# A helical minibinder against a putative pre-16S rRNA nuclease

The surface this binder covers runs from the target's N-terminus, across a loop and the strand that follows it, to the acidic side of a helix. The target is a putative pre-16S rRNA nuclease from Bacteriovoracales, and the binder is an 81-residue protein that meets it with two helices. All structures here are computer models, and every effect on binding is predicted from them rather than measured.

Target sequence: MLDFSTYKRFKTFENKTILAIDFGFKVIGTAFFKPGVDPFPYMGQKIIFKSQLETIETIKQIVADESVDILVLGIPYFIDGSESETTKLIKHFGEHLKSSFKTLEFFEQDETLTTKSAKERMQNSPQFNFKIDFTQIDCLAAVIILEDFIRS

Starting binder: MTKLEKAEAEYKGLAEIRRAFNKLFREERREDPDMSEERRKMQDDILMYYFNLLYPVKMKILKLRRQARLRREGLGEGENQ

Predicted structure:
């Protein structure tokens, strides 16, 4: 049973809509949380990756539709904290995101083991034992990124 | 009320109820750290019940907002072409 209300970032961003992004080269996962309004973070829509620019355009539509205030981009590192080629590509995407959304607050969140954690949570979490639309399962990693962001 | 406004009101009401239960159950667990597994499961089942009600309503809201934007921009009318 999670209670995010005790964390500093929950209080700091109360009533602001947070969009977390799990960048993938085939599928991009999204998740939302509005602290104080949403009772839990929830999976958003997945985005089929075609190009970074097309992806940013889709994110612009989501930001407008959901009145997003804060963007959180997951960044995978090597376990020792050093950058992989994937790290560099995703950070480059992050630069385009930041420049495209200058009025939003932008954060990077370490997601180095998030995919493994997402699979383990799906297998072991009661919230994923019910009939949830399986087309949204790809967004579980984005939920974890958002939760870790709030706990940070 | 529009479909979107009705869905938003439904979400707000259910969310308030779930938050109230979560607050109550956290208080109960703090006051009884030796709470039985049966009681803990009952609390978790109640929270999961509301999660299952809330999640589809939120997905409907996301869809309705996207559709409303497309109609304002004329894009929804062109999708059948």
């Amino acid at each position: 049973m999670l209670d995010f209300s005790t964390y500093k970032r929950f209080k700091t961003f109360e009533n602001k809509t947070i969009l977390a992004i799990d960048f993938g080269f085939k599928v991009i996962g999204t998740a939302f949380f509005k602290p104080g309004v949403d009772p839990f973070p929830y999976m958003g829509q997945k985005i089929i990756f075609k190009s970074q620019l097309e992806t940013i355009e889709t994110i612009k539509q989501i930001v407008a539709d959901e009145s997003v205030d804060i963007l959180v981009l997951g960044i995978p590192y090597f376990i020792d904290g050093s950058e992989s080629e994937t790290t560099k590509l995703i950070k480059h995407f992050g630069e385009h995101l930041k420049s495209s959304f200058k009025t939003l607050e932008f954060f990077e969140q370490d997601e180095t083991l998030t995919t493994k954690s997402a699979k383990e949570r799906m297998q072991n979490s009661p919230q994923f034992n019910f009939k949830i639309d399986f087309t949204q399962i790809d967004c579980l990693a984005a939920v974890i990124i958002l939760e870790d962001f709030i706990r940070s | 009320m529009t479909k979107l406004e009705k869905a938003e009101a439904e979400y707000k009401g259910l969310a308030e109820i779930r938050r109230a239960f979560n607050k109550l159950f956290r208080e109960e667990r703090r006051e009884d750290p030796d709470m039985s597994e049966e009681r803990r499961k009952m609390q978790d089942d109640i929270l999961m019940y509301y999660f299952n009600l809330l999640y589809p309503v939120k997905m409907k809201i996301l869809k309705l907002r996207r559709q409303a934007r497309l109609r304002r921009e004329g894009l929804g009318e062109g999708e059948n072409q």

In binder helix 1, Asn22, Phe25, Arg26 and Arg29 gather around target Met1, while Tyr11, Ala15, Arg18 and Arg19 follow the target from Val37 to Phe40. Helix 2 covers the target strand at Phe40, Tyr42 and Met43 and forms salt bridges to target Asp38, Asp65 and Glu66. Each mutant is made from and compared with the current lead, initially this starting design.

## The central strand and the acidic helix

The first mutant changes Tyr11 to Met, Arg29 to Trp and Phe51 to His, and it ranks lower. Originally, Tyr11 hydrogen-bonds to target Asp38, Arg29 lies against target Met1, and Phe51 meets target Phe40 and Gln127. Methionine lacks tyrosine's hydroxyl, which may matter, but the mutant cannot be placed reliably and no single swap can be blamed.

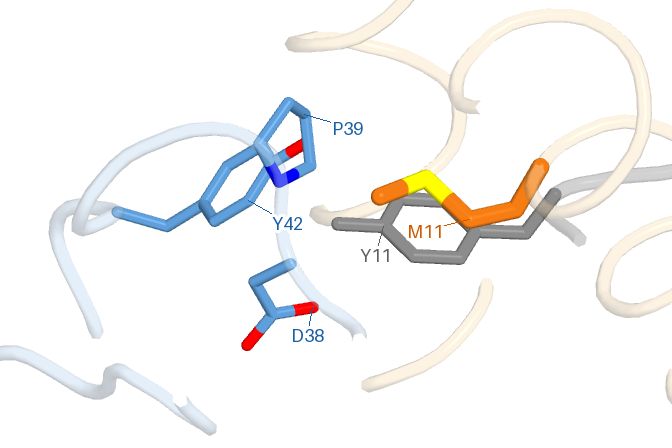
Tyr11 to Met near target Asp38, Pro39 and Tyr42, with the old side chain gray, the new one orange and target residues blue. These views use one predicted model apiece and draw its polar contacts as dashes; the description keeps to bonds found in a majority of the models.

Arg65 to Tyr comes out far behind in the prediction. The arginine forms a salt bridge with target Glu66, which a neutral ring cannot reproduce. Losing that charge pair is a plausible cause, although the new geometry is uncertain.

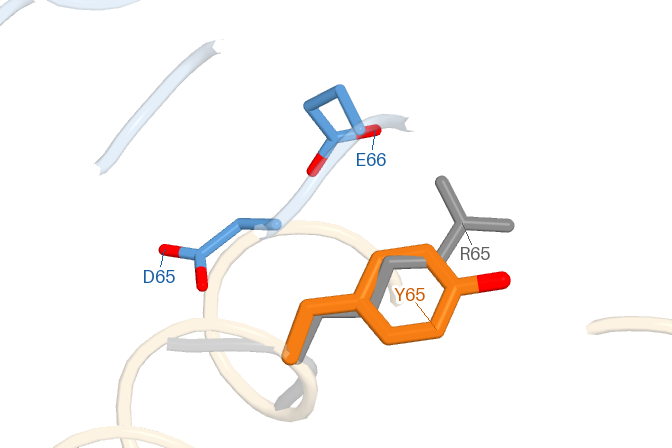
Arg65 to Tyr, overlaid on the earlier design's pose, beside target Asp65 and Glu66.

Next door, Arg66 to Glu also ranks far lower. Binder Arg66 only grazes target Gln45 and Asp65, so its contacts hardly explain the drop, and the mutant has no dependable model. One inference is that the added negative charge is repelled by the target's acidic helix.

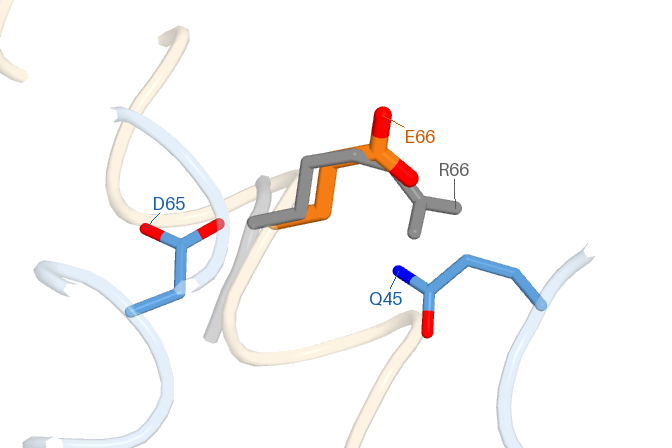
Arg66 to Glu near target Gln45 and Asp65.

Pairing Phe51 to His with Gln67 to Asn leaves the ranking about level. His51 keeps the contact with target Phe40 but gives up target Gln127, and position 67 has no steady partner either way. Binder Arg26 and Met48 also lose their packing with target Met1 and Gln127, respectively. These losses appear tolerable, but neither swap is carried forward.

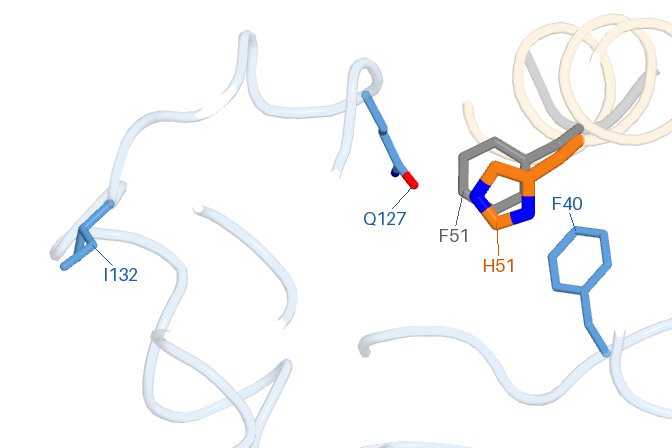
Phe51 to His among target Phe40, Gln127 and Ile132.

With Met48 to Ser and Arg65 to Leu, the design falls far behind. Serine is probably too short to reach target Pro126 and Gln127 as Met48 does, and leucine cannot form the salt bridge to target Glu66. The result fits a need for Arg65, though the swaps are not separated and the complex is poorly defined.

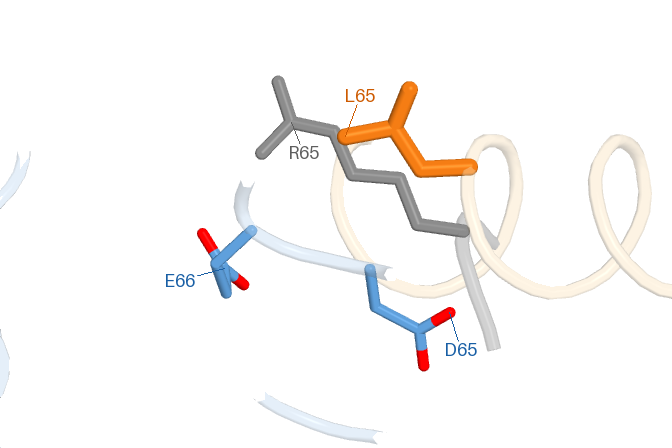
Arg65 to Leu opposite target Asp65 and Glu66.

A mutant combining Ala15 to Phe, Met48 to Trp and Leu62 to Tyr ranks far lower. The original residues rest against target Pro39, the Pro126 and Gln127 pair, and Glu66, respectively. All three replacements are larger, so crowding is possible, but there is no trustworthy structure to show where.

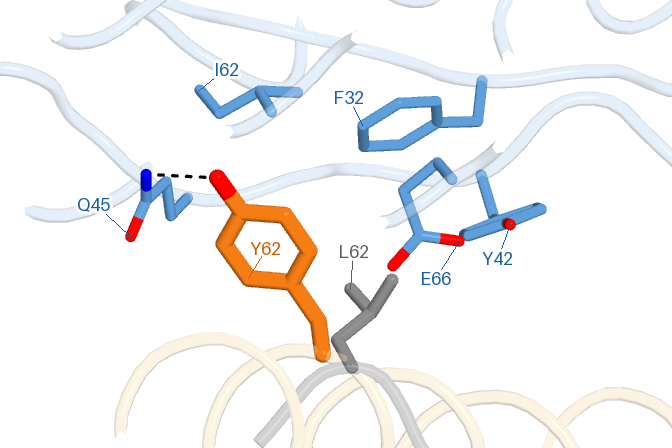
Leu62 to Tyr with target Phe32, Tyr42 and Glu66 nearby.

Changing Phe25 to Tyr, Leu54 to Val and Tyr55 to Glu puts the design far behind as well. In the current lead, Phe25 touches target Met1, Leu54 covers target Phe40, and Tyr55 lies over target Tyr42 and Met43. The mutant's placement is unresolved, but a carboxylate seems a poor substitute for a ring on this largely nonpolar strand.

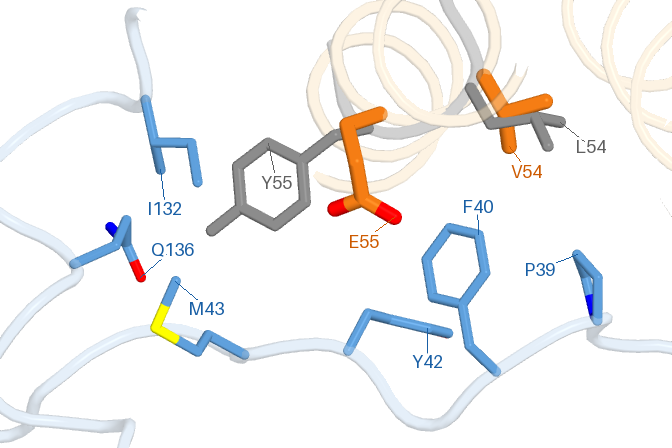
Tyr55 to Glu and Leu54 to Val, overlaid on the earlier design's pose, by target Phe40, Tyr42 and Met43.

## The target's N-terminus

On its own, Phe25 to Arg ranks lower. The ring's contact with target Met1 gives way to a glancing approach to target Asp3. Binder Asn22, Arg26 and Arg29 lose Met1 too, although Leu62 gains target Tyr42. The phenylalanine may help hold the target's N-terminus against helix 1.

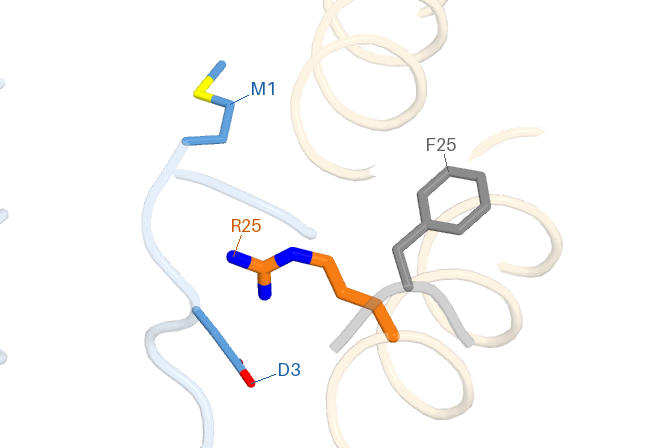
Phe25 to Arg beside target Met1 and Asp3.

Ala15 to Met together with Asn22 to Trp comes out far behind. Ala15 sits against target Pro39 and Asn22 against target Met1. These sites may lack room for so much bulk, but the model is too uncertain to confirm it, and the starting design remains the current lead.

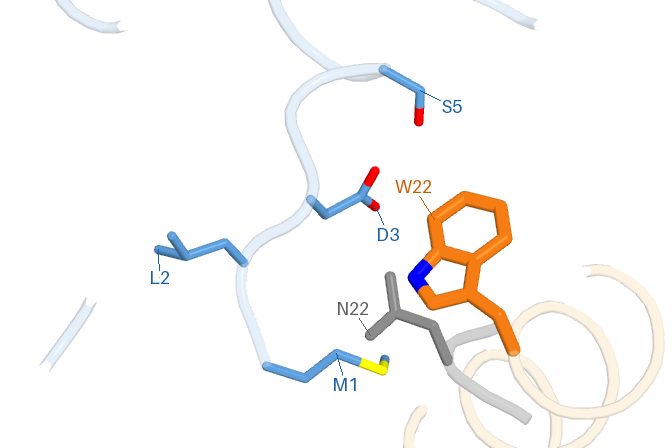
Asn22 to Trp near target Met1, Leu2, Asp3 and Ser5.

## The surface around target Tyr42

The single swap Leu62 to Phe ranks far higher and becomes the current lead. Leucine touches only target Glu66, whereas phenylalanine also reaches target Phe32 and Tyr42. Elsewhere, binder Tyr55 gains target Phe40 and Met48 loses target Gln127. The broad, nonpolar ring probably fills an aromatic recess that leucine leaves partly empty.

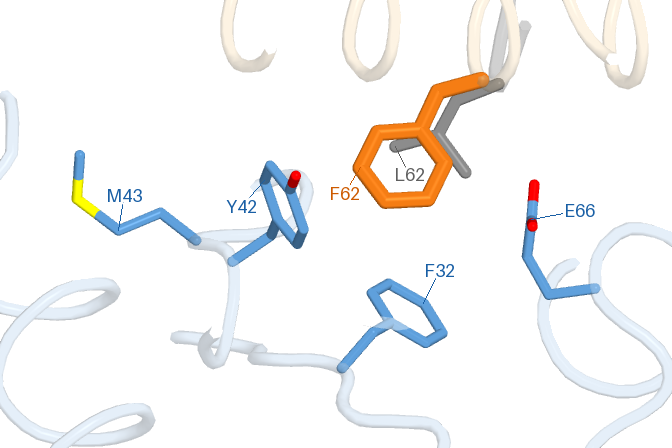
Leu62 to Phe among target Phe32, Tyr42, Met43 and Glu66.

Adding Asn22 to Gln and Met59 to Gln brings the design out ahead, and both swaps join Phe62 in the current lead. Gln22 keeps a hydrogen bond that Asn22 makes to the backbone of target Leu2, but leaves target Met1. Gln59 trades packing against target Tyr42 for a hydrogen bond to the backbone of target Met43, and binder Arg26 gains one to target Ser5. The new polar contacts may account for the gain, though neither swap can claim it alone.

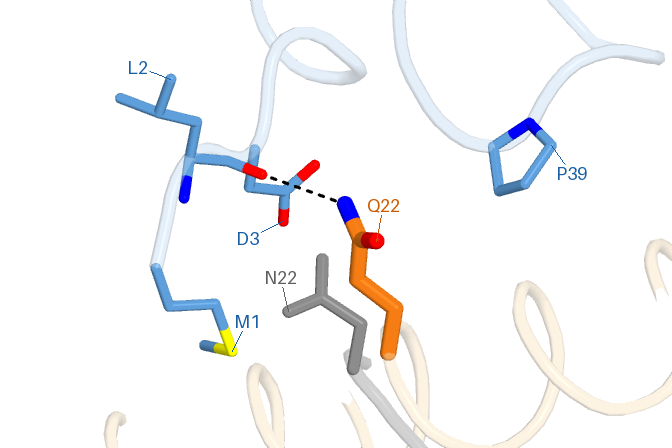
Asn22 to Gln beside target Met1, Leu2, Asp3 and Pro39.

The mutant carrying Tyr11 to His, Leu54 to Ile and Phe62 to Gln ranks far lower. His11 retains a hydrogen bond to target Tyr42 but loses the packing there and the bond to target Asp38. Ile54 extends its reach from target Phe40 to Pro39 and Tyr42, yet Gln62 merely brushes the recess, and Gln59 loses its backbone bond. Removing the ring at 62 is a likely contributor, given its effect in isolation.

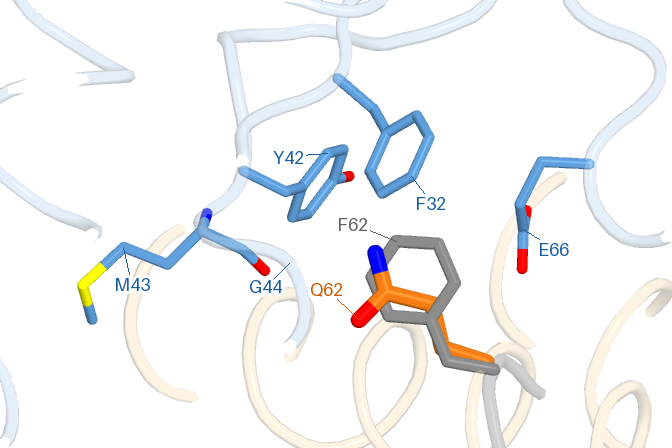
Phe62 to Gln near target Phe32, Tyr42 and Glu66.

Leu47 to Lys with Tyr55 to Trp comes out behind. Lysine keeps little of leucine's contact with target Met1. Tryptophan still covers target Tyr42 and Met43, but loses target Phe40 and the hydrogen bond that Tyr55 makes to the Met43 backbone in the current lead. Either swap could be responsible.

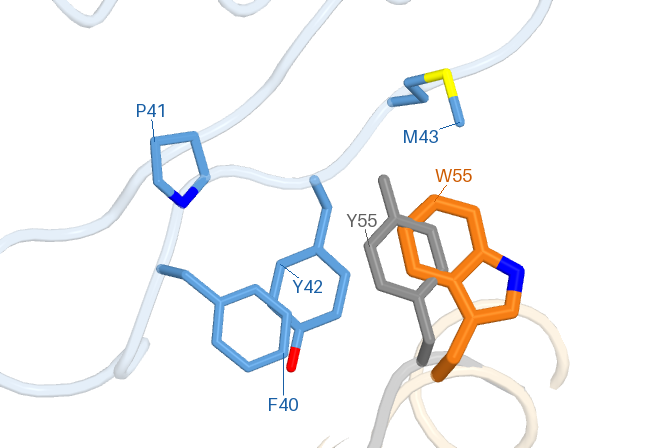
Tyr55 to Trp over target Phe40, Pro41, Tyr42 and Met43.

## The target loop and its adjoining strand

Swapping Arg19 to Phe sends the design far lower in the ranking. Arginine hydrogen-bonds to the backbone of target Gly36 and Val37 and lies against both and Pro39, while phenylalanine keeps only Pro39. Binder Ala15 also loses target Pro39, and Tyr55 loses target Phe40. In this setting, the ring apparently offers too little packing to repay the lost bonds.

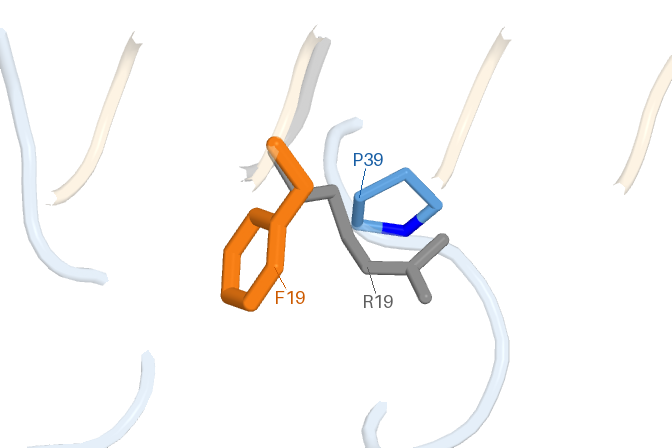
Arg19 to Phe beside target Pro39, with the old binder overlaid on the new pose.

Tyr55 to Ser plus Arg69 to Leu lands far behind. Serine removes the ring that spans target Phe40, Tyr42 and Met43, while leucine replaces an arginine that touches target Gln61 and pairs with target Asp65. Both losses could be costly, and the prediction settles on no clear arrangement for the mutant.

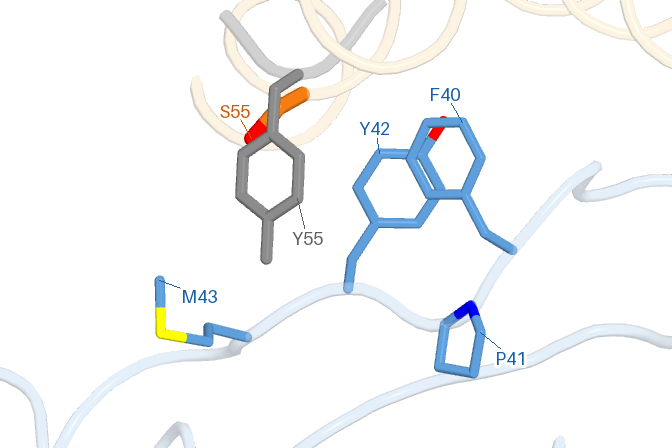
Tyr55 to Ser, overlaid on the earlier design's pose, by target Phe40, Tyr42 and Met43.

Together, Arg18 to Phe, Arg19 to Phe and Phe51 to His rank higher, and all three are kept. Phe18 adds target Met1 to the Pro39 and Phe40 contacts of Arg18. Phe19 lacks arginine's backbone bonds but now lies along the target loop from Gly36 through Pro39. His51 holds target Phe40 and exchanges Gln127 for Met1. Binder Met48 also gains target Met1 and Gln22 gains target Asp3, while Ala15 loses target Pro39. Since Phe19 alone ranks far lower, its companions probably change how the loop and N-terminus settle against the binder.

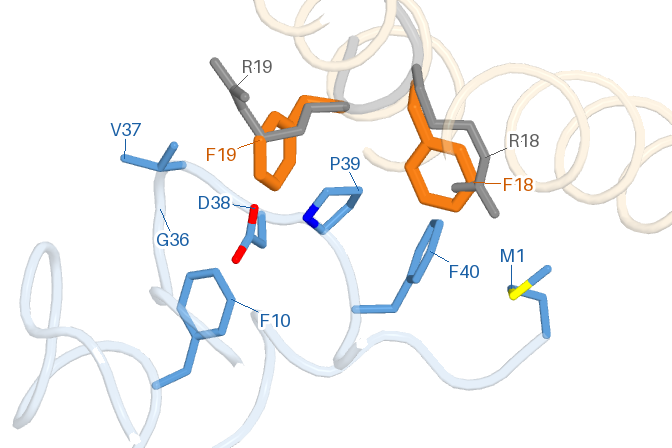
Arg18 to Phe and Arg19 to Phe near target Met1, Phe10 and Gly36 through Phe40.

## The whole interface

This last mutant is the best design overall and ranks far higher than the start. It carries Arg18 to Phe, Arg19 to Phe, Asn22 to Gln, Phe51 to His, Met59 to Gln and Leu62 to Phe.

Final binder: MTKLEKAEAEYKGLAEIFFAFQKLFREERREDPDMSEERRKMQDDILMYYHNLLYPVKQKIFKLRRQARLRREGLGEGENQ

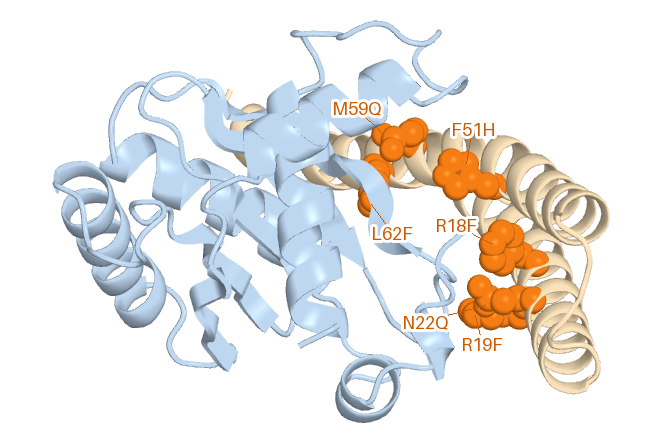
The final complex, with the target pale blue, the binder pale orange and side chains that differ from the start as orange spheres.

The predictions favor a binder that covers the target's aromatic strand with nonpolar side chains and answers the surrounding acids with positive charge. The clearest preference is phenylalanine at binder position 62, against target Phe32 and Tyr42. Binder Tyr11, Leu54 and Tyr55 complete this center, where Tyr55 and Gln59 hydrogen-bond to the backbone of target Met43. Gln59 is favored as a pair with Gln22, and Phe18, Phe19 and His51 as a set over the target's loop and N-terminus.

Around that center, binder Arg26, Lys58, Arg65 and Arg69 pair with target Asp3, Asp38, Glu66 and Asp65, respectively, with the most direct evidence for keeping Arg65. The predictions disfavor glutamate at binder position 66, arginine at 25, and phenylalanine at 19 without its companions. Bulky residues at 15 and replacements for Tyr55 also look best avoided, though they appear only alongside other swaps.